# Mutating a nanobody against a Chloroflexota nucleotidyltransferase

The target was a nucleotidyltransferase, or possibly one domain of it, from a Chloroflexota bacterium. The site was a largely helical surface mixing aromatic and charged side chains, flanked by loops.

Target sequence: MTLARLRSRRDDILRIVTANGASNVRVFGSVARAGAGPESDVDLLVDLPSDCRGFDFFGVLDEMRENLRSILACEVDVLSIRGVTAEAQEVADRIRREAIPL

Starting nanobody: QVQLQESGGGLVQAGGSLRLSCAASGQTSSIKAMGWFRQAPGKEREFVALIIWRGGRTYYADSVQGRFTISRDNAETTVYLQMNSLKPEDTAVYYCAAQVPRFSGDEDGVDYWGQGTQVTVSS

Here is the predicted structure of the unmutated complex.
Amino acid sequence: MTLARLRSRRDDILRIVTANGASNVRVFGSVARAGAGPESDVDLLVDLPSDCRGFDFFGVLDEMRENLRSILACEVDVLSIRGVTAEAQEVADRIRREAIPL
Amino acid sequence: QVQLQESGGGLVQAGGSLRLSCAASGQTSSIKAMGWFRQAPGKEREFVALIIWRGGRTYYADSVQGRFTISRDNAETTVYLQMNSLKPEDTAVYYCAAQVPRFSGDEDGVDYWGQGTQVTVSS
Repeated sequence: MTLARLRSRRDDILRIVTANGASNVRVFGSVARAGAGPESDVDLLVDLPSDCRGFDFFGVLDEMRENLRSILACEVDVLSIRGVTAEAQEVADRIRREAIPL
Repeated sequence: QVQLQESGGGLVQAGGSLRLSCAASGQTSSIKAMGWFRQAPGKEREFVALIIWRGGRTYYADSVQGRFTISRDNAETTVYLQMNSLKPEDTAVYYCAAQVPRFSGDEDGVDYWGQGTQVTVSS
């Protein structure tokens, strides 16, 4: 999956993301770095409402992942950066710097 | 309706291990996720781990990452929590939790709770 091909599906992606209550869709990983091949995974960063917590937080991310995997016909990972520990802060900072708007 | 029954709690020394089990019964075909929360005396109940039933993806609280492992037995609708390298700070009542379709549940997204099992880690 390339960035240009991913962006051609933007409306479908936004429909799934907003249907799950998420917003601010950004791309990171190999697709954002322009290192993606035809078989590259898609890595998406989204924002979730502050009242989405516990099982709902992870359940919503997993639901989006499954629905997007179905329409994009590739592996998809969906992350939301919230409540990370100090240990995970470096990884979170790298993802935020790398992420670009869909 | 879903009923959850925890087992495997007890007293263990710091550095030790315990394995918790939670068996689900009733209308278990609707379960979307199962997992564990814990509550220490005087503290709010906190998320520990969950497993998404379809596909088996797992998620952990940062405080237990690398020490605890959640797993499942699909045939019996049972989840396990393998707890290694236990610390006194892990002392709590551990609750099994289950989620059905995401439009239900409480503020933690949980529709059914177990009665809890005590885990005590001594120094």

All structures and binding effects here were computed, not measured. Numbering runs sequentially along each chain, without an antibody scheme. Every mutation was in the nanobody, and each mutant was built from and compared with the reference, the best design up to then.

## p.Gly35Asn

Gly35 in CDR1 only grazed target Phe55. Asparagine was expected to hurt binding badly, and no reliable complex emerged. A polar side chain probably crowded the ring.

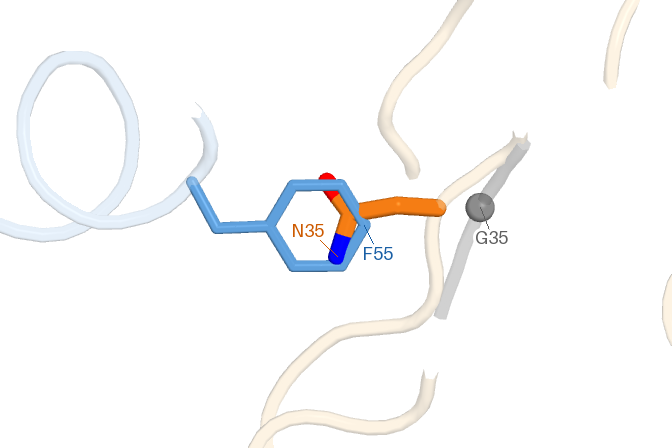
p.Gly35Asn overlaid on the reference pose near Phe55, with the old side chain gray, the new orange and target residues blue. Dashes in these pictures mark polar contacts in a single prediction; only those that persist from model to model count as bonds in the text.

## p.Leu50Phe/p.Ala97Phe/p.Gly109Val

Leu50 lay against target Phe55 and Phe58, Ala97 touched Phe55, and Gly109 brushed Phe55 and Asp56. Together these mutations were expected to hurt greatly, leaving the pose uncertain. Three larger side chains may have overfilled the space around Phe55.

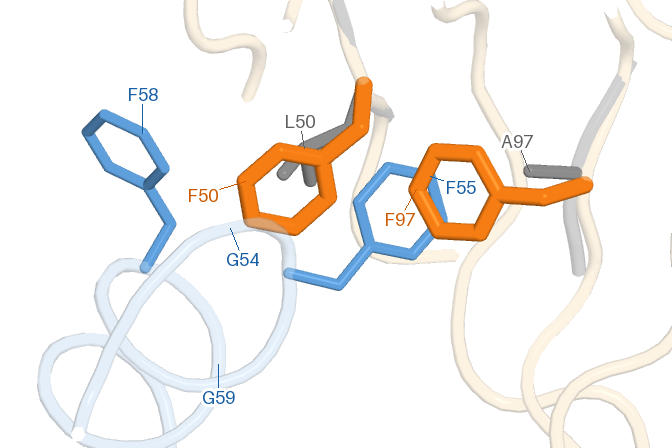
p.Leu50Phe/p.Ala97Phe overlaid on the reference pose by target Phe55 and Phe58.

## p.Gln99Glu

Gln99 in CDR3 rested on target Phe55 and hydrogen-bonded to Asp56. Glutamate was expected to hurt severely, and the mutant could not be placed reliably. It likely set a negative charge against Asp56 while removing a hydrogen-bond donor.

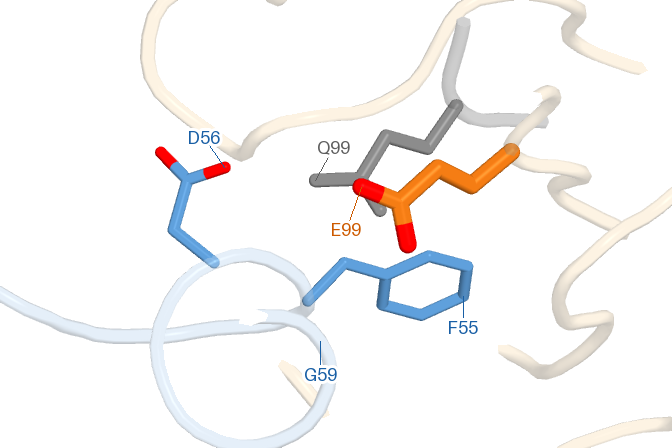
p.Gln99Glu near target Phe55 and Asp56.

## p.Tyr59Ile

Tyr59 in CDR2 leaned on target Phe58. With isoleucine, binding was expected to be badly hurt, and no trustworthy pose remained. A shorter, branched side chain presumably could not replace the aromatic contact.

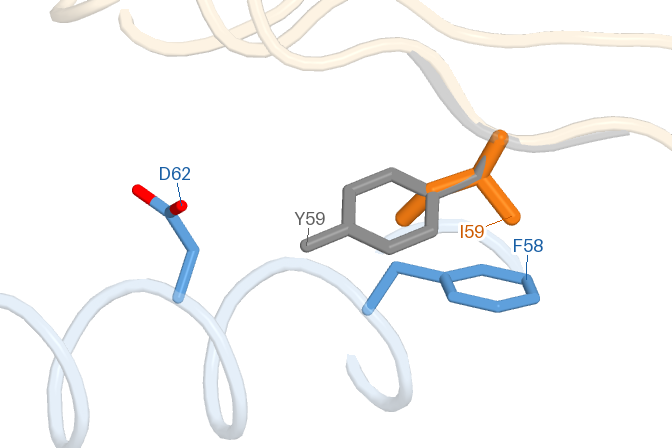
p.Tyr59Ile overlaid on the reference pose by target Phe58 and Asp62.

## p.Gln99Arg

Here arginine replaced Gln99, the partner of target Phe55 and Asp56. It was expected to hurt, and the binding mode became uncertain. Although its charge complemented Asp56, its length may have fitted poorly.

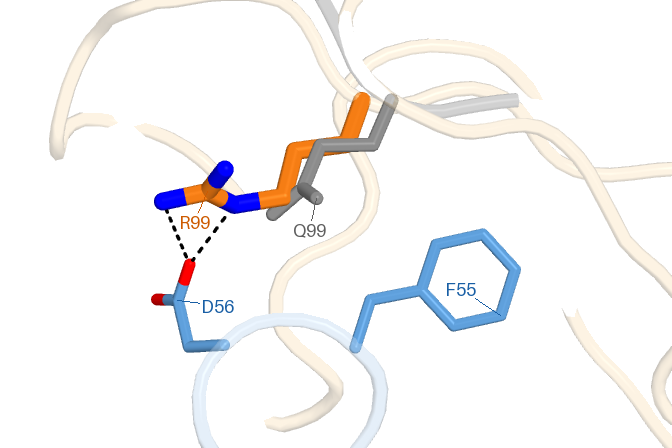
p.Gln99Arg near target Phe55 and Asp56.

## p.Leu50Pro/p.Ala97Val/p.Val110Pro

All three original residues contacted target Phe55, and Leu50 also reached Phe58. The combination was expected to hurt heavily and gave no dependable pose. The prolines may have distorted the backbone supporting this hydrophobic surface, though no mutation was isolated.

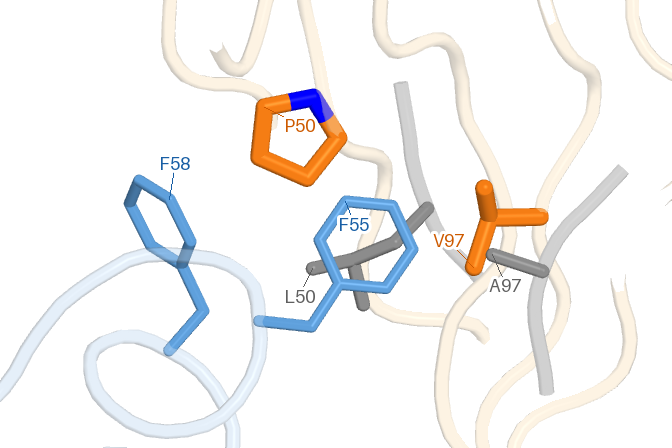
p.Leu50Pro/p.Ala97Val beside target Phe55 and Phe58.

## p.Gly55Asn

The nanobody's Gly55, in CDR2, had no consistent target contact. Asparagine was expected to help, so this mutant became the reference. It hydrogen-bonded to target Asp62 and Glu66, suggesting that an amide donor suited this acidic stretch of helix.

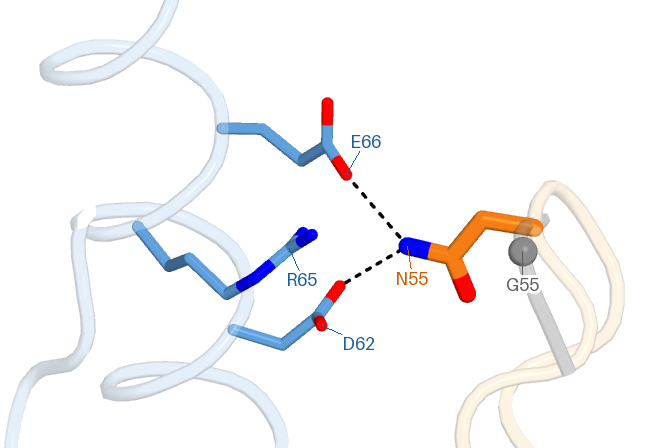
p.Gly55Asn near target Asp62, Arg65 and Glu66.

## p.Ala33Lys/p.Tyr59Leu/p.Gly109Ser

Ala33 touched target Phe55, and Gly109 skimmed Phe55 and Asp56. Tyr59 now met both Phe58 and Asp62 of the target, hydrogen-bonding to the latter. This set was expected to hurt considerably, with no credible complex. Lysine beside Phe55 or the missing tyrosine could each have been responsible.

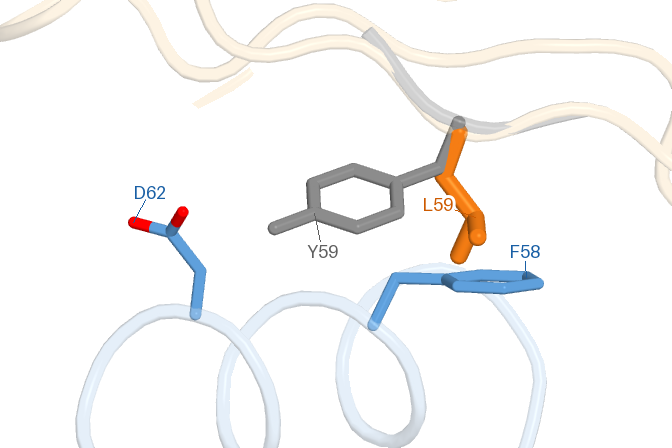
p.Tyr59Leu overlaid on the reference pose by target Phe58 and Asp62.

## p.Gln99Asn

This mutation shortened Gln99, which still contacted target Phe55 and Asp56, by one methylene. The change was expected to hurt. Asn99 kept the Phe55 contact but lost the Asp56 hydrogen bond, probably for lack of reach.

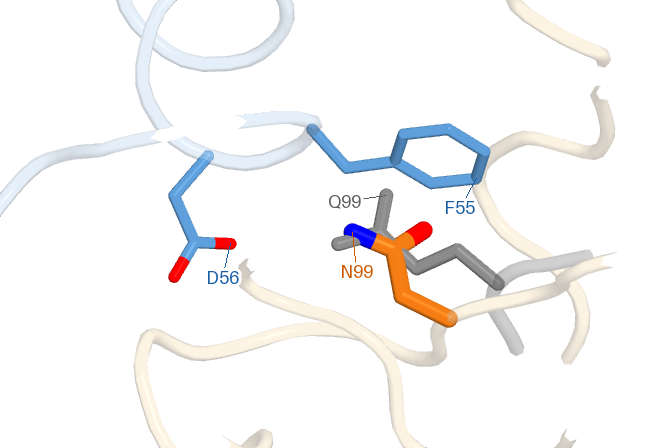
p.Gln99Asn beside target Phe55 and Asp56.

## p.Val100Thr/p.Pro101Arg/p.Glu107Gly

In CDR3, Val100 and Pro101 had no lasting target contacts, while Glu107 made a salt bridge and a backbone hydrogen bond with target Arg53. The trio was expected to help and was carried forward.

Gly107 kept only the backbone bond, and Thr100 and Arg101 stayed out of contact. However, nanobody Arg102 now met target Asp56, and Phe103 touched target Cys52 and formed a backbone hydrogen bond with Asp56. The loop had perhaps settled more favorably, though no single mutation could be credited.

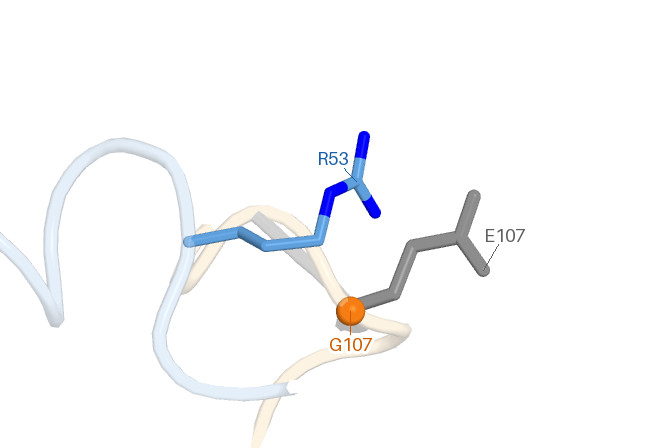
p.Glu107Gly beside target Arg53.

## p.Ile52Arg/p.Gly107Thr/p.Asp108Tyr

Ile52 rested against target Asp62. Gly107 had its backbone bond to target Arg53, and Asp108 salt-bridged Arg53 and paired backbones with Phe55. These mutations were expected to hurt.

Arg52 gained a salt bridge to target Asp62 and contact with Gly59, but both bonds to Arg53 disappeared, although Tyr108 kept the backbone pairing. Nanobody Arg57 also came near the like-charged target Arg69. Such costs apparently outweighed the new ion pair.

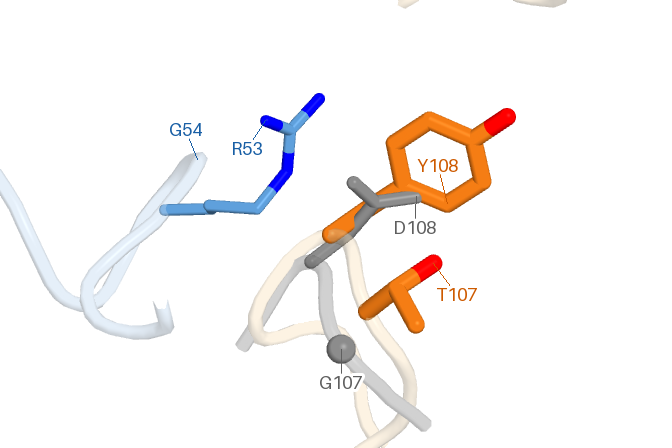
p.Gly107Thr/p.Asp108Tyr near target Arg53 and Gly54.

## p.Ala33Ile/p.Leu50Ile/p.Arg102Gly

Ala33 and Leu50 bordered target Phe55, with Leu50 also on Phe58. Arg102 lay against target Asp56 and Gly59 and salt-bridged Glu63. Changing all three was expected to hurt.

Both isoleucines kept their predecessors' partners, but Gly102 merely brushed Asp56. Nanobody Phe47 also lost target Phe55, and Tyr59 lost target Asp62. Either the missing salt bridge or the altered packing could explain the result.

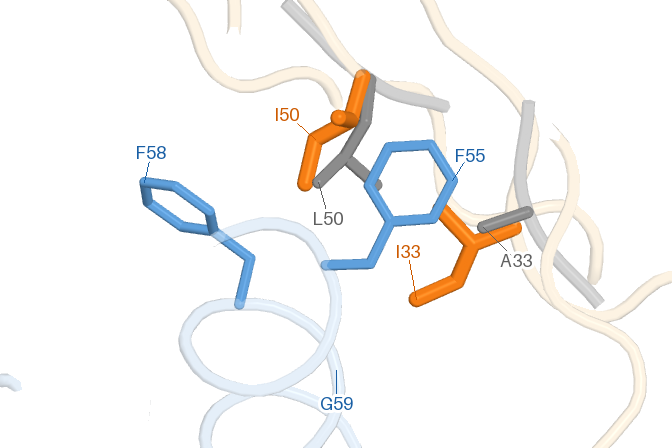
p.Ala33Ile/p.Leu50Ile near target Phe55 and Phe58.

## p.Val110Phe

Val110 in CDR3 sat against target Phe55. Phenylalanine was expected to hurt drastically, and no convincing pose was found. There was probably too little room for another ring.

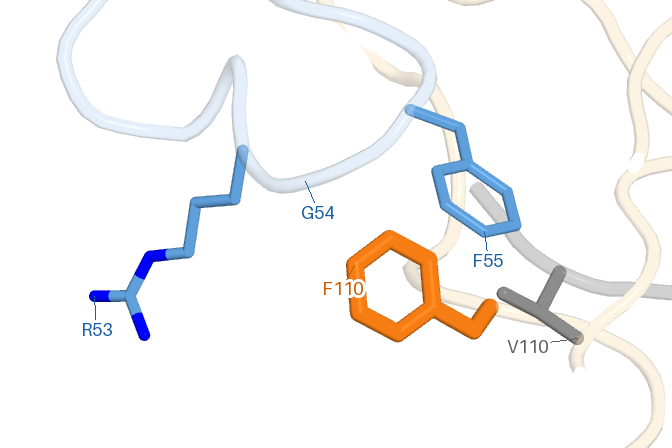
p.Val110Phe near target Arg53, Gly54 and Phe55.

## p.Arg57Pro

Arg57 in CDR2 salt-bridged target Asp62 and lay against Arg65 despite their like charges. Proline was expected to hurt. It still touched Asp62, but the salt bridge and nanobody Asn55's hydrogen bond to that residue were gone. Those losses seemingly outweighed any relief from repulsion.

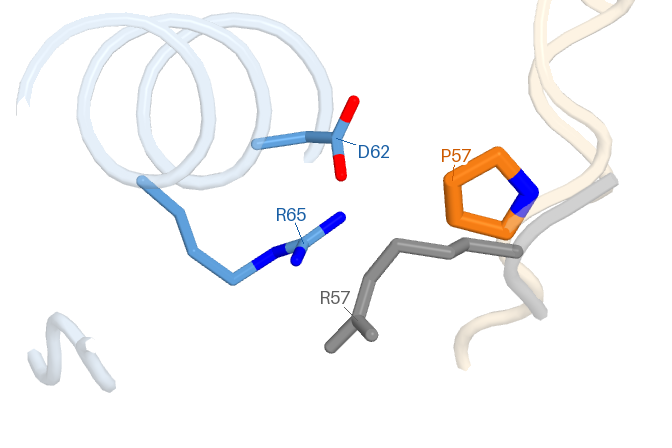
p.Arg57Pro beside target Asp62 and Arg65.

## p.Lys32Arg/p.Gln99Asn/p.Asp106Ser

Lys32 and Asp106 had no regular target partners, whereas Gln99 engaged target Phe55 and Asp56. This combination was expected to help and became the reference.

Arg32 formed a salt bridge with target Glu63 as Arg102 lost its own. Ser106 made a backbone hydrogen bond with target Asp56, and Asn99 only skimmed Phe55. Framework Phe37 and Phe47 reached target Gly54. Since p.Gln99Asn alone had been expected to hurt in an earlier reference, the other mutations or the changed loop may have compensated, perhaps by supplying another bond to Asp56.

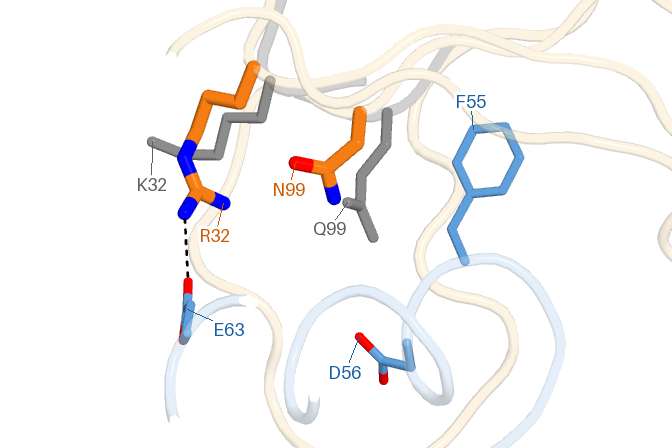
p.Lys32Arg/p.Gln99Asn near target Phe55, Asp56 and Glu63.

## p.Ile52Arg/p.Asn55Arg/p.Gly109Ile

Ile52 touched target Asp62, Asn55 hydrogen-bonded to Asp62 and Glu66, and Gly109 grazed target Phe55 and Asp56. The mutant was expected to hurt binding substantially and lacked a reliable pose. Crowding by the arginines or by Ile109 was plausible, but their effects could not be separated.

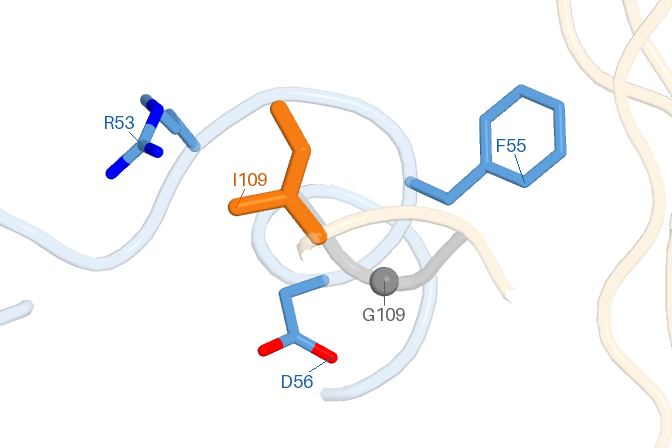
p.Gly109Ile overlaid on the reference pose by target Arg53, Phe55 and Asp56.

## The final design and what this target favors

The best design carried p.Lys32Arg/p.Gly55Asn/p.Gln99Asn/p.Val100Thr/p.Pro101Arg/p.Asp106Ser/p.Glu107Gly. It was predicted to bind far better than the starting nanobody, with a confidently modelled interface.

Final sequence: QVQLQESGGGLVQAGGSLRLSCAASGQTSSIRAMGWFRQAPGKEREFVALIIWRNGRTYYADSVQGRFTISRDNAETTVYLQMNSLKPEDTAVYYCAANTRRFSGSGDGVDYWGQGTQVTVSS

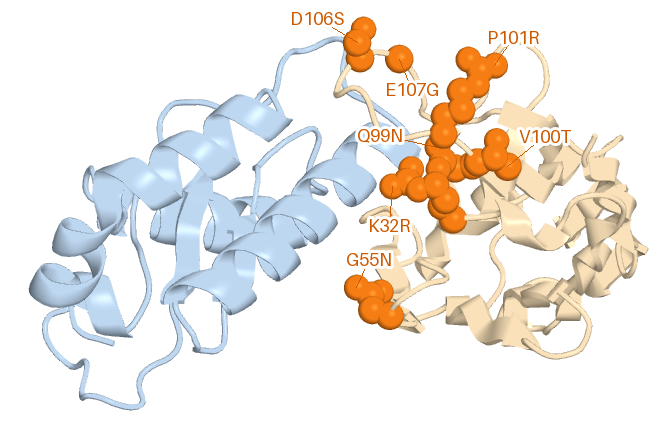
The final complex, with the target pale blue, the nanobody pale orange and side chains differing from the start as orange spheres.

The predictions favored a snug hydrophobic cradle for target Phe55, built from nanobody Phe37, Phe47, Leu50, Ala97, Phe103 and Val110, with Phe47 and Tyr59 covering target Phe58. Glycine stayed preferred at nanobody 35 and 109, although 109 was only changed in combination.

Around that core, they favored donors and positive charges facing the target's acids: Asn55 for Asp62 and Glu66, Arg57 and Tyr59 for Asp62, and Arg32 for Glu63. Nanobody residues 104 to 108, mostly small, supplied backbone hydrogen bonds to target Asp51, Arg53, Phe55 and Asp56.

The predictions argued against extra bulk around target Phe55, a charged residue at nanobody 99, and giving up nanobody Tyr59 or Arg57.